Side-chain changes in a minibinder against bacterial lactoylglutathione lyase

The target is a bacterial lactoylglutathione lyase: MNSSSVIKTHFILYVKDQVRSTAFYSQVLGCSPSLNVPGMTEFTLSENSILGLMPEAGIRRLLGEKLPDPALSTGIPRSEIYLLVHQPLDYHQRALRAGAVELSGLEPRDWGHRTAYSLDPDGHVLAFAEQLEAELELK

The starting minibinder is: NPYFDEDEVKSGDEVEALDEDGEWVDATVYVLSDGRYVIDYDDEDIPFGYFRNYEQLKDEIRRR

The predicted pose of the binder on its target:
Amino acid sequence: MNSSSVIKTHFILYVKDQVRSTAFYSQVLGCSPSLNVPGMTEFTLSENSILGLMPEAGIRRLLGEKLPDPALSTGIPRSEIYLLVHQPLDYHQRALRAGAVELSGLEPRDWGHRTAYSLDPDGHVLAFAEQLEAELELK
Amino acid sequence: NPYFDEDEVKSGDEVEALDEDGEWVDATVYVLSDGRYVIDYDDEDIPFGYFRNYEQLKDEIRRR
Repeated sequence: MNSSSVIKTHFILYVKDQVRSTAFYSQVLGCSPSLNVPGMTEFTLSENSILGLMPEAGIRRLLGEKLPDPALSTGIPRSEIYLLVHQPLDYHQRALRAGAVELSGLEPRDWGHRTAYSLDPDGHVLAFAEQLEAELELK
Repeated sequence: NPYFDEDEVKSGDEVEALDEDGEWVDATVYVLSDGRYVIDYDDEDIPFGYFRNYEQLKDEIRRR
């Protein structure tokens, strides 16, 4: 078997301000949330992939004191959201217009992609990428 | 019967819901795409409640 039996992925970001993050990701992704209620916003990224936005206090209440409080985080990133898309420059520019902090413009990378990087309102690393044309010809 | 059956609960329904101290508080229930429930308490000082499924929720909400 070449893949896991995962049925669906929810990648949930803990956020300080659900309304702000919903507006940010609506602009960046160019679509409305598939669900947007107090306590959870969901964007359908693909058939089996969901980006979720959950208030930090909500997860803290759900999991209790064993969870280190997300509101006390240093903001040093330990992960990134890496999205292979058509026209990554458009996505990156929408992110910057929505207030993202640029880490790198759209540049060719040694792993065969052209990729741009930014920080979302809570300091999550967000990357938009496309396959380099020369790399596609070798495949 | 002050309690709901599962098929009676819809997103946006106004309910009373138990808070962390066991007190009934006015709230609104929402249903998530994966079958979980969120309780949004009218008191802004009370964080959202999250419930895995209706079995967890059924004794925690009631009609106002």

All structures here, and all judgments of whether a change helps, harms or preserves binding, are computed rather than measured.

The first mutant is Tyr30Ile, on the binder's second strand, where tyrosine lies against target Val37 and Pro38. Predicted binding goes down sharply from that of the starting design, the incumbent. No reliable bound arrangement emerges, perhaps because a short, branched side chain cannot cover the same surface as a flat ring.

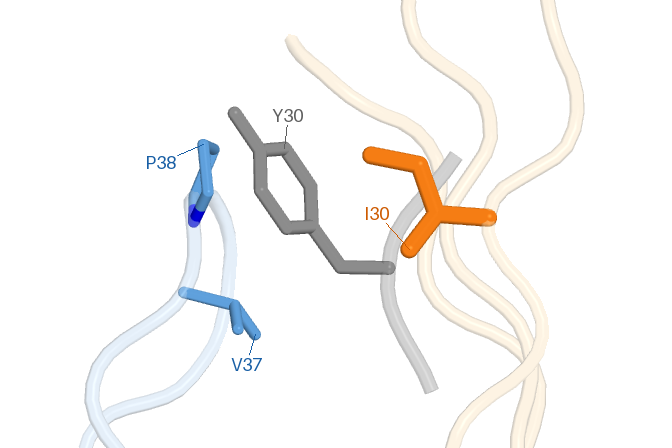
Tyr30Ile beside target Val37 and Pro38, with the old side chain gray, the new one orange and target residues blue. Dashes in these pictures mark polar contacts in a single prediction; some don't hold up in repeat predictions, and the text doesn't count them.

Val38Ser changes a third-strand residue that only grazes target Pro38 and Gly39. Binding would probably be about the same, so the incumbent stays. Serine hydrogen-bonds to the Pro38 backbone, but binder Asp34 now lies near target Glu42, and their repulsion may offset the gain.

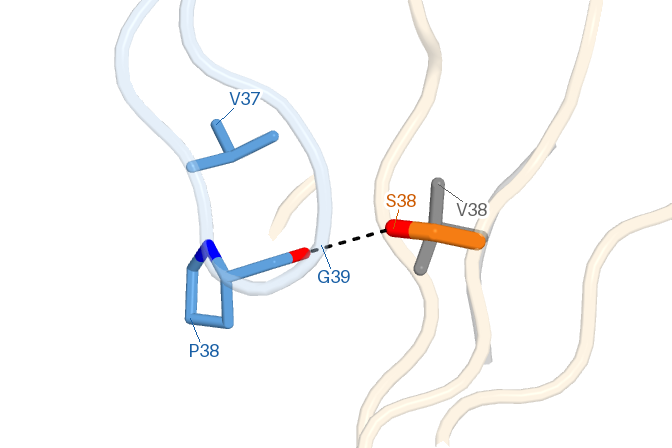
Val38Ser with target Val37, Pro38 and Gly39.

Next is Ser33Trp, replacing a second-strand hydrogen bond donor to target Glu42. Modelled binding worsens greatly, and the binder cannot be placed with confidence. A bulky indole is presumably a poor substitute for a small hydroxyl beside this carboxylate.

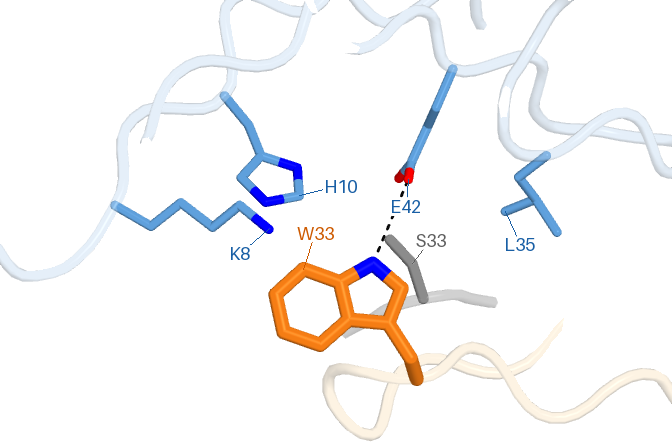
Ser33Trp with target Lys8, His10, Leu35 and Glu42.

Val38Phe puts a ring where valine brushes target Pro38 and Gly39. Predicted binding falls steeply, leaving no dependable model of the complex. Since serine is tolerated here, there may be little room against the target's loop.

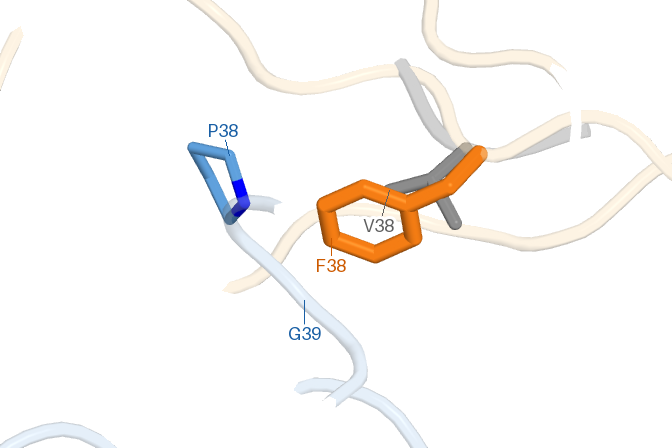
Val38Phe, laid onto the earlier design's pose, with target Pro38 and Gly39.

Val38Glu/Tyr41Phe alters the same valine and a third-strand tyrosine that both hydrogen-bonds to and rests against target Arg61. Binding would probably be severely compromised, and the docking is uncertain. Either a carboxylate crowded against the target's loop or the missing hydroxyl could be responsible.

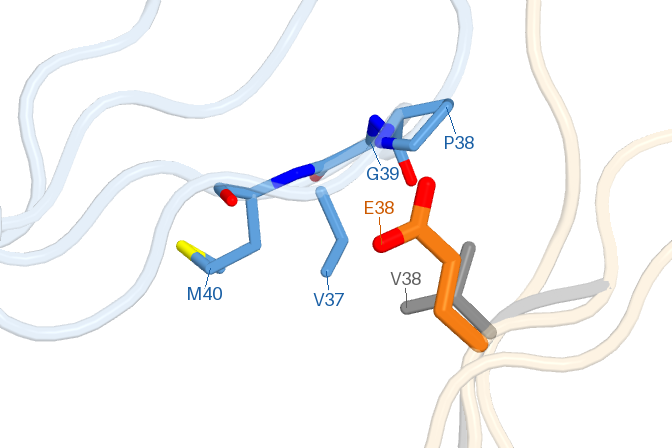
Val38Glu, laid onto the earlier design's pose, with target Val37, Pro38, Gly39 and Met40.

Tyr30Met/Leu32Glu concerns the tyrosine over target Val37 and Pro38 and a second-strand leucine touching target Met40. Computed binding is much worse, with no trustworthy pose. Losing the ring and bringing charge to a nonpolar patch are both plausible costs, which this pair cannot separate.

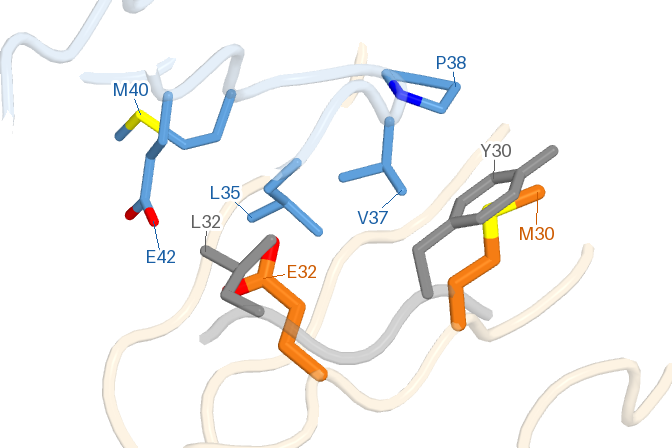
Tyr30Met/Leu32Glu with target Leu35, Val37, Pro38, Met40 and Glu42.

In Ser33Val/Asp40Met, the serine bonded to target Glu42 changes along with a third-strand aspartate lying against target Pro38. Predicted binding drops far, and no convincing complex forms. Valine has no hydroxyl to offer Glu42, though the longer methionine may also fit poorly.

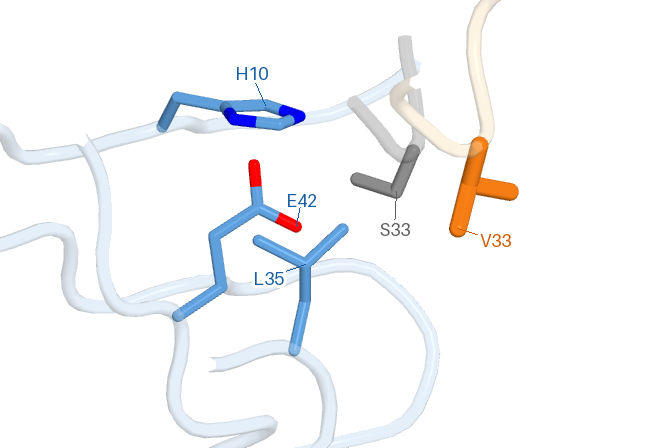
Ser33Val, laid onto the earlier design's pose, with target His10, Leu35 and Glu42.

Tyr30Trp/Phe48Asp enlarges the ring over target Val37 and Pro38 and replaces a loop phenylalanine contacting target Pro38, Gly39 and Pro55. Binding would probably be badly weakened, and the binder's position is unresolved. Aspartate seems ill suited to a proline-lined surface, but tryptophan may share the blame.

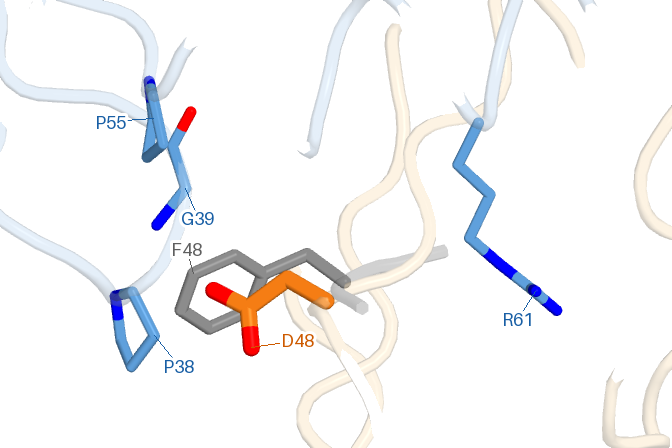
Phe48Asp with target Pro38, Gly39, Pro55 and Arg61.

Tyr41Gln changes just the tyrosine that bonds to and leans on target Arg61, a helix residue. Modelled binding worsens, again without a reliable pose. Glutamine can form hydrogen bonds, so the result suggests that the ring's reach or flat face matters too.

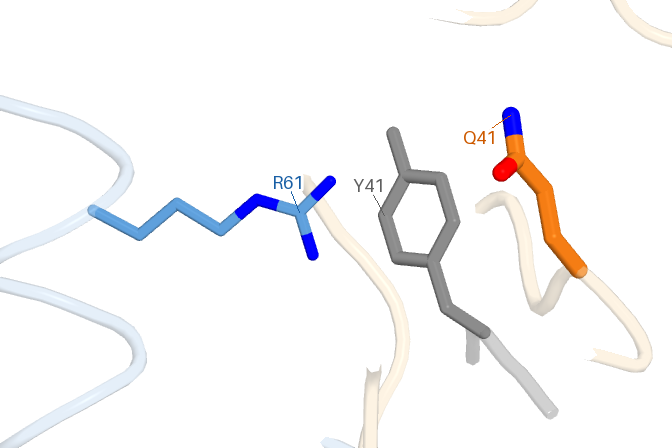
Tyr41Gln with target Arg61.

Glu20Asp/Arg52Asp alters two binder loops. Glu20 touches target Arg61 and forms a salt bridge with it, while Arg52 has no lasting target contact. Predicted binding goes up, and this mutant becomes the incumbent. Asp20 keeps the salt bridge but not the packing, and Asp52 remains uninvolved. A shorter side chain may pay less to hold still, or the more negative charge may help, but neither change is isolated.

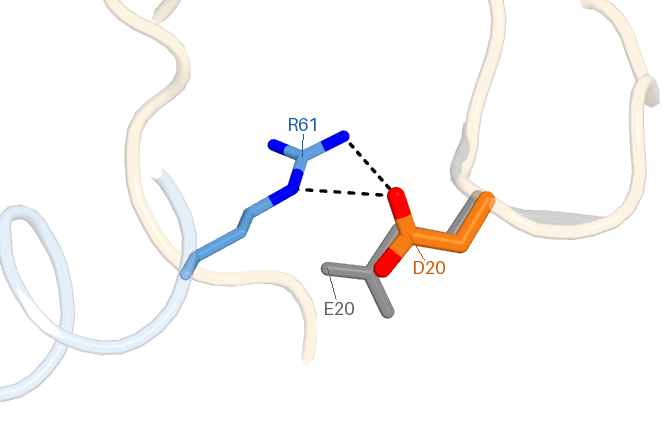
Glu20Asp with target Arg61.

Asp34Tyr replaces a loop residue that touches target His10 and sits near the like-charged target Glu42. Binding would probably be improved, and the change is carried forward. Tyrosine keeps the His10 contact and adds a hydrogen bond to it. That bond and the relief of repulsion likely outweigh the contact lost between binder Tyr50 and target Leu62.

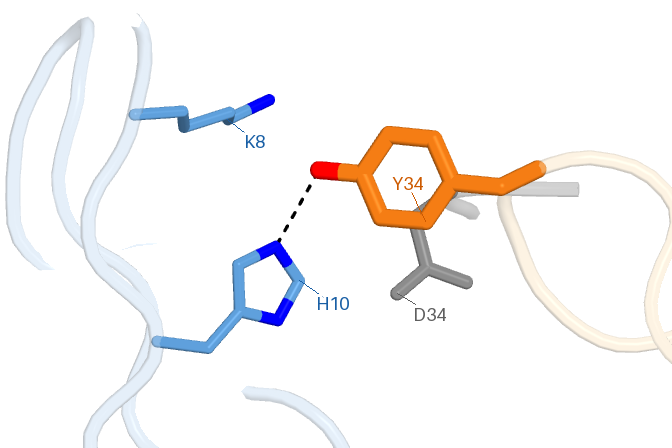
Asp34Tyr with target Lys8 and His10.

Phe48Leu revisits the ring spanning target Pro38, Gly39 and Pro55. Computed binding worsens greatly. Leucine reaches only Pro38, and neighboring binder Pro47 loses touch with target Ala57. Hydrophobicity alone appears insufficient where a broad aromatic face can bridge the prolines.

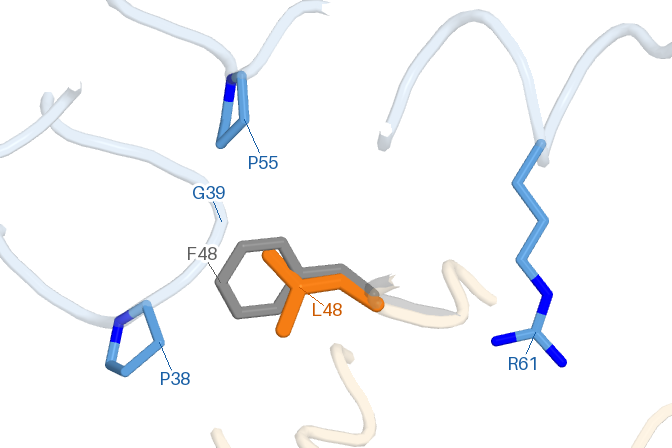
Phe48Leu with target Pro38, Gly39, Pro55 and Arg61.

Tyr30Gln/Val38Ile changes the tyrosine on target Val37 and Pro38 and the valine skimming those residues and Gly39. Predicted binding goes down a long way. Gln30 retains only Val37, while Ile38 presses on target Gly39 and Met40. Binder Tyr34 gains a hydrogen bond to target Lys8 and Tyr50 regains Leu62, but binder Leu32 leaves Met40 and Ser33 loses its bond to Glu42. Together the changes seem to shift the interface off useful contacts.

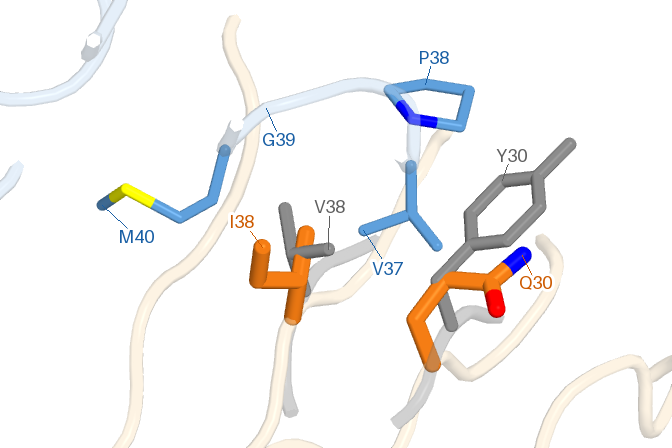
Tyr30Gln/Val38Ile with target Val37, Pro38, Gly39 and Met40.

Asp13Asn/Val38Ser combines a first-strand position lacking steady target contact with the valine that skims target Val37, Pro38 and Gly39. Binding would probably be stronger, making this the incumbent. Ser38 again bonds to the Pro38 backbone, and Asn13 stays out of the interface. Serine alone was neutral earlier, so the gain could come from Asn13 or from forming that bond with binder Asp34 now gone.

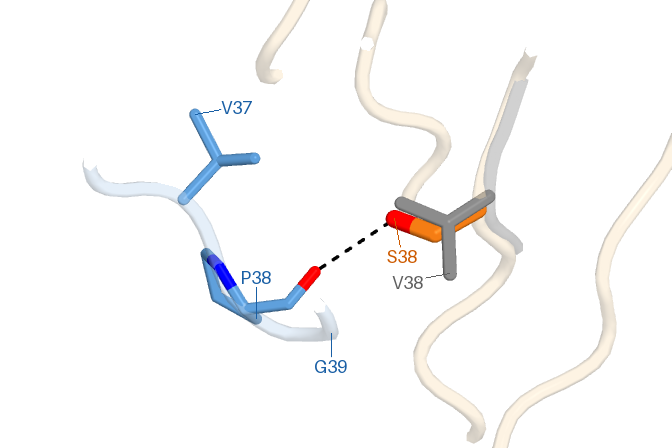
Val38Ser with target Val37, Pro38 and Gly39.

Lys10Glu reverses a charge in a binder loop that makes no persistent target contact. Modelled binding holds, and the incumbent is kept. Glutamate finds no partner either, so charge here seems to matter little.

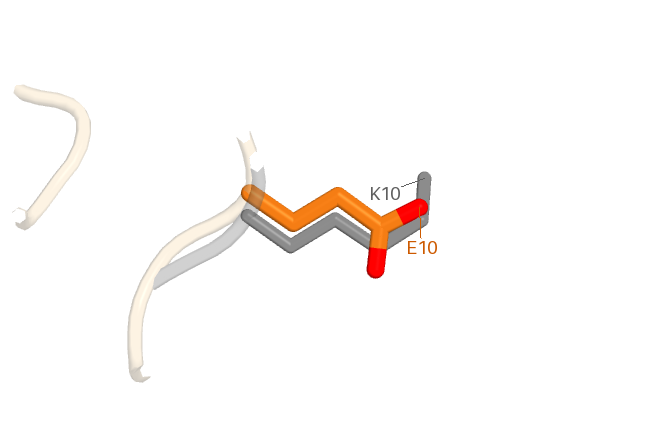
Lys10Glu, with no target residue near enough to draw.

Asp5Glu lengthens another loop residue of the binder with no stable target contact. Predicted binding stays about level, and the change is not kept. The charge is the same and no contact appears, which fits the outcome.

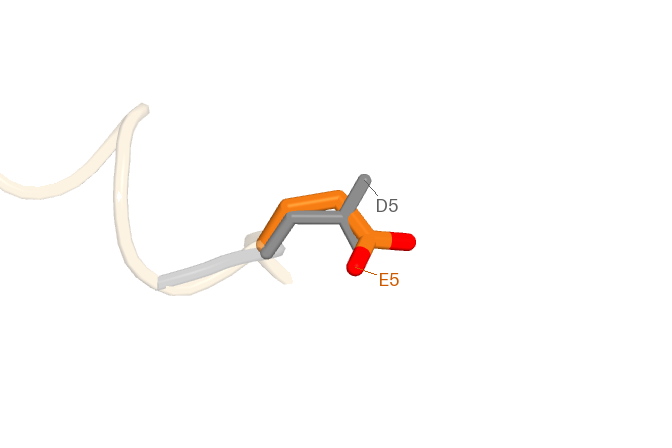
Asp5Glu, with no target residue near enough to draw.

Val31Phe enlarges a second-strand residue that scarcely meets target Leu35 and Val37. Binding would probably be improved, and the mutant becomes the incumbent. Phenylalanine touches them just as lightly, while binder Leu32 stops packing on target Leu35 and Met40. The contacts do not explain the gain.

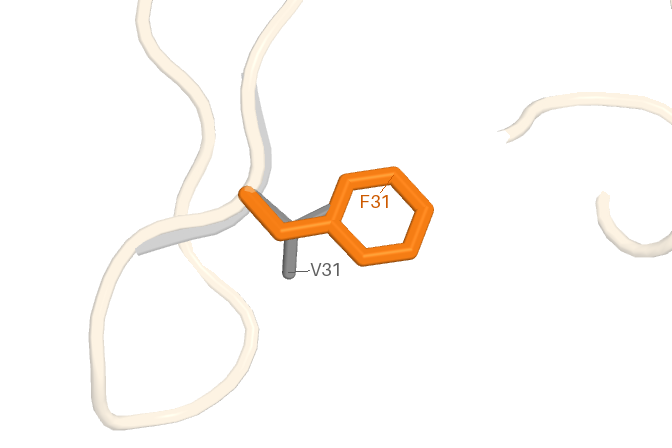
Val31Phe, with no target residue near enough to draw.

The best design overall carries Asp13Asn/Glu20Asp/Val31Phe/Asp34Tyr/Val38Ser/Arg52Asp. It is predicted to bind far better than the start, through a confidently modelled interface.

Its sequence is: NPYFDEDEVKSGNEVEALDDDGEWVDATVYFLSYGRYSIDYDDEDIPFGYFDNYEQLKDEIRRR

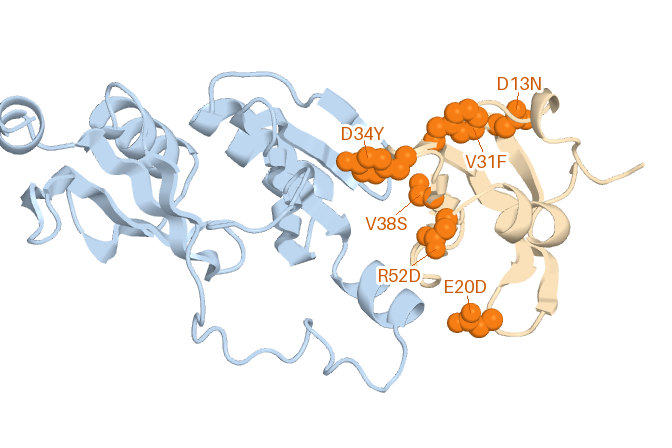
The final complex, with the target pale blue, the binder pale orange and side chains that differ from the start as orange spheres.

The predictions favor a binder that surrounds the target's Pro38–Gly39 loop with aromatic rings: Tyr30 on Val37 and Pro38, and Phe48 on Pro38, Gly39 and Pro55. Binder Tyr50, never varied, bonds to the Gly39 backbone and packs on Gly39, Met54 and Gly58. Binder Asp40 also rests on Pro38, and position 38 is best kept small, with serine able to bond to the target's backbone.

At target Arg61, the models favor tyrosine at binder position 41 and an acidic residue at 20, supported by the packing and backbone hydrogen bond of Pro47. On the target's strands, they favor a small hydroxyl at binder position 33 for Glu42 and tyrosine at 34 for His10. Phenylalanine at 31 is preferred for reasons that remain unclear. The changes predicted to be worth avoiding are aliphatic replacements at 30 or 48, loss of the ring at 41, bulk at 33 or 38, and an acidic side chain close to target Glu42.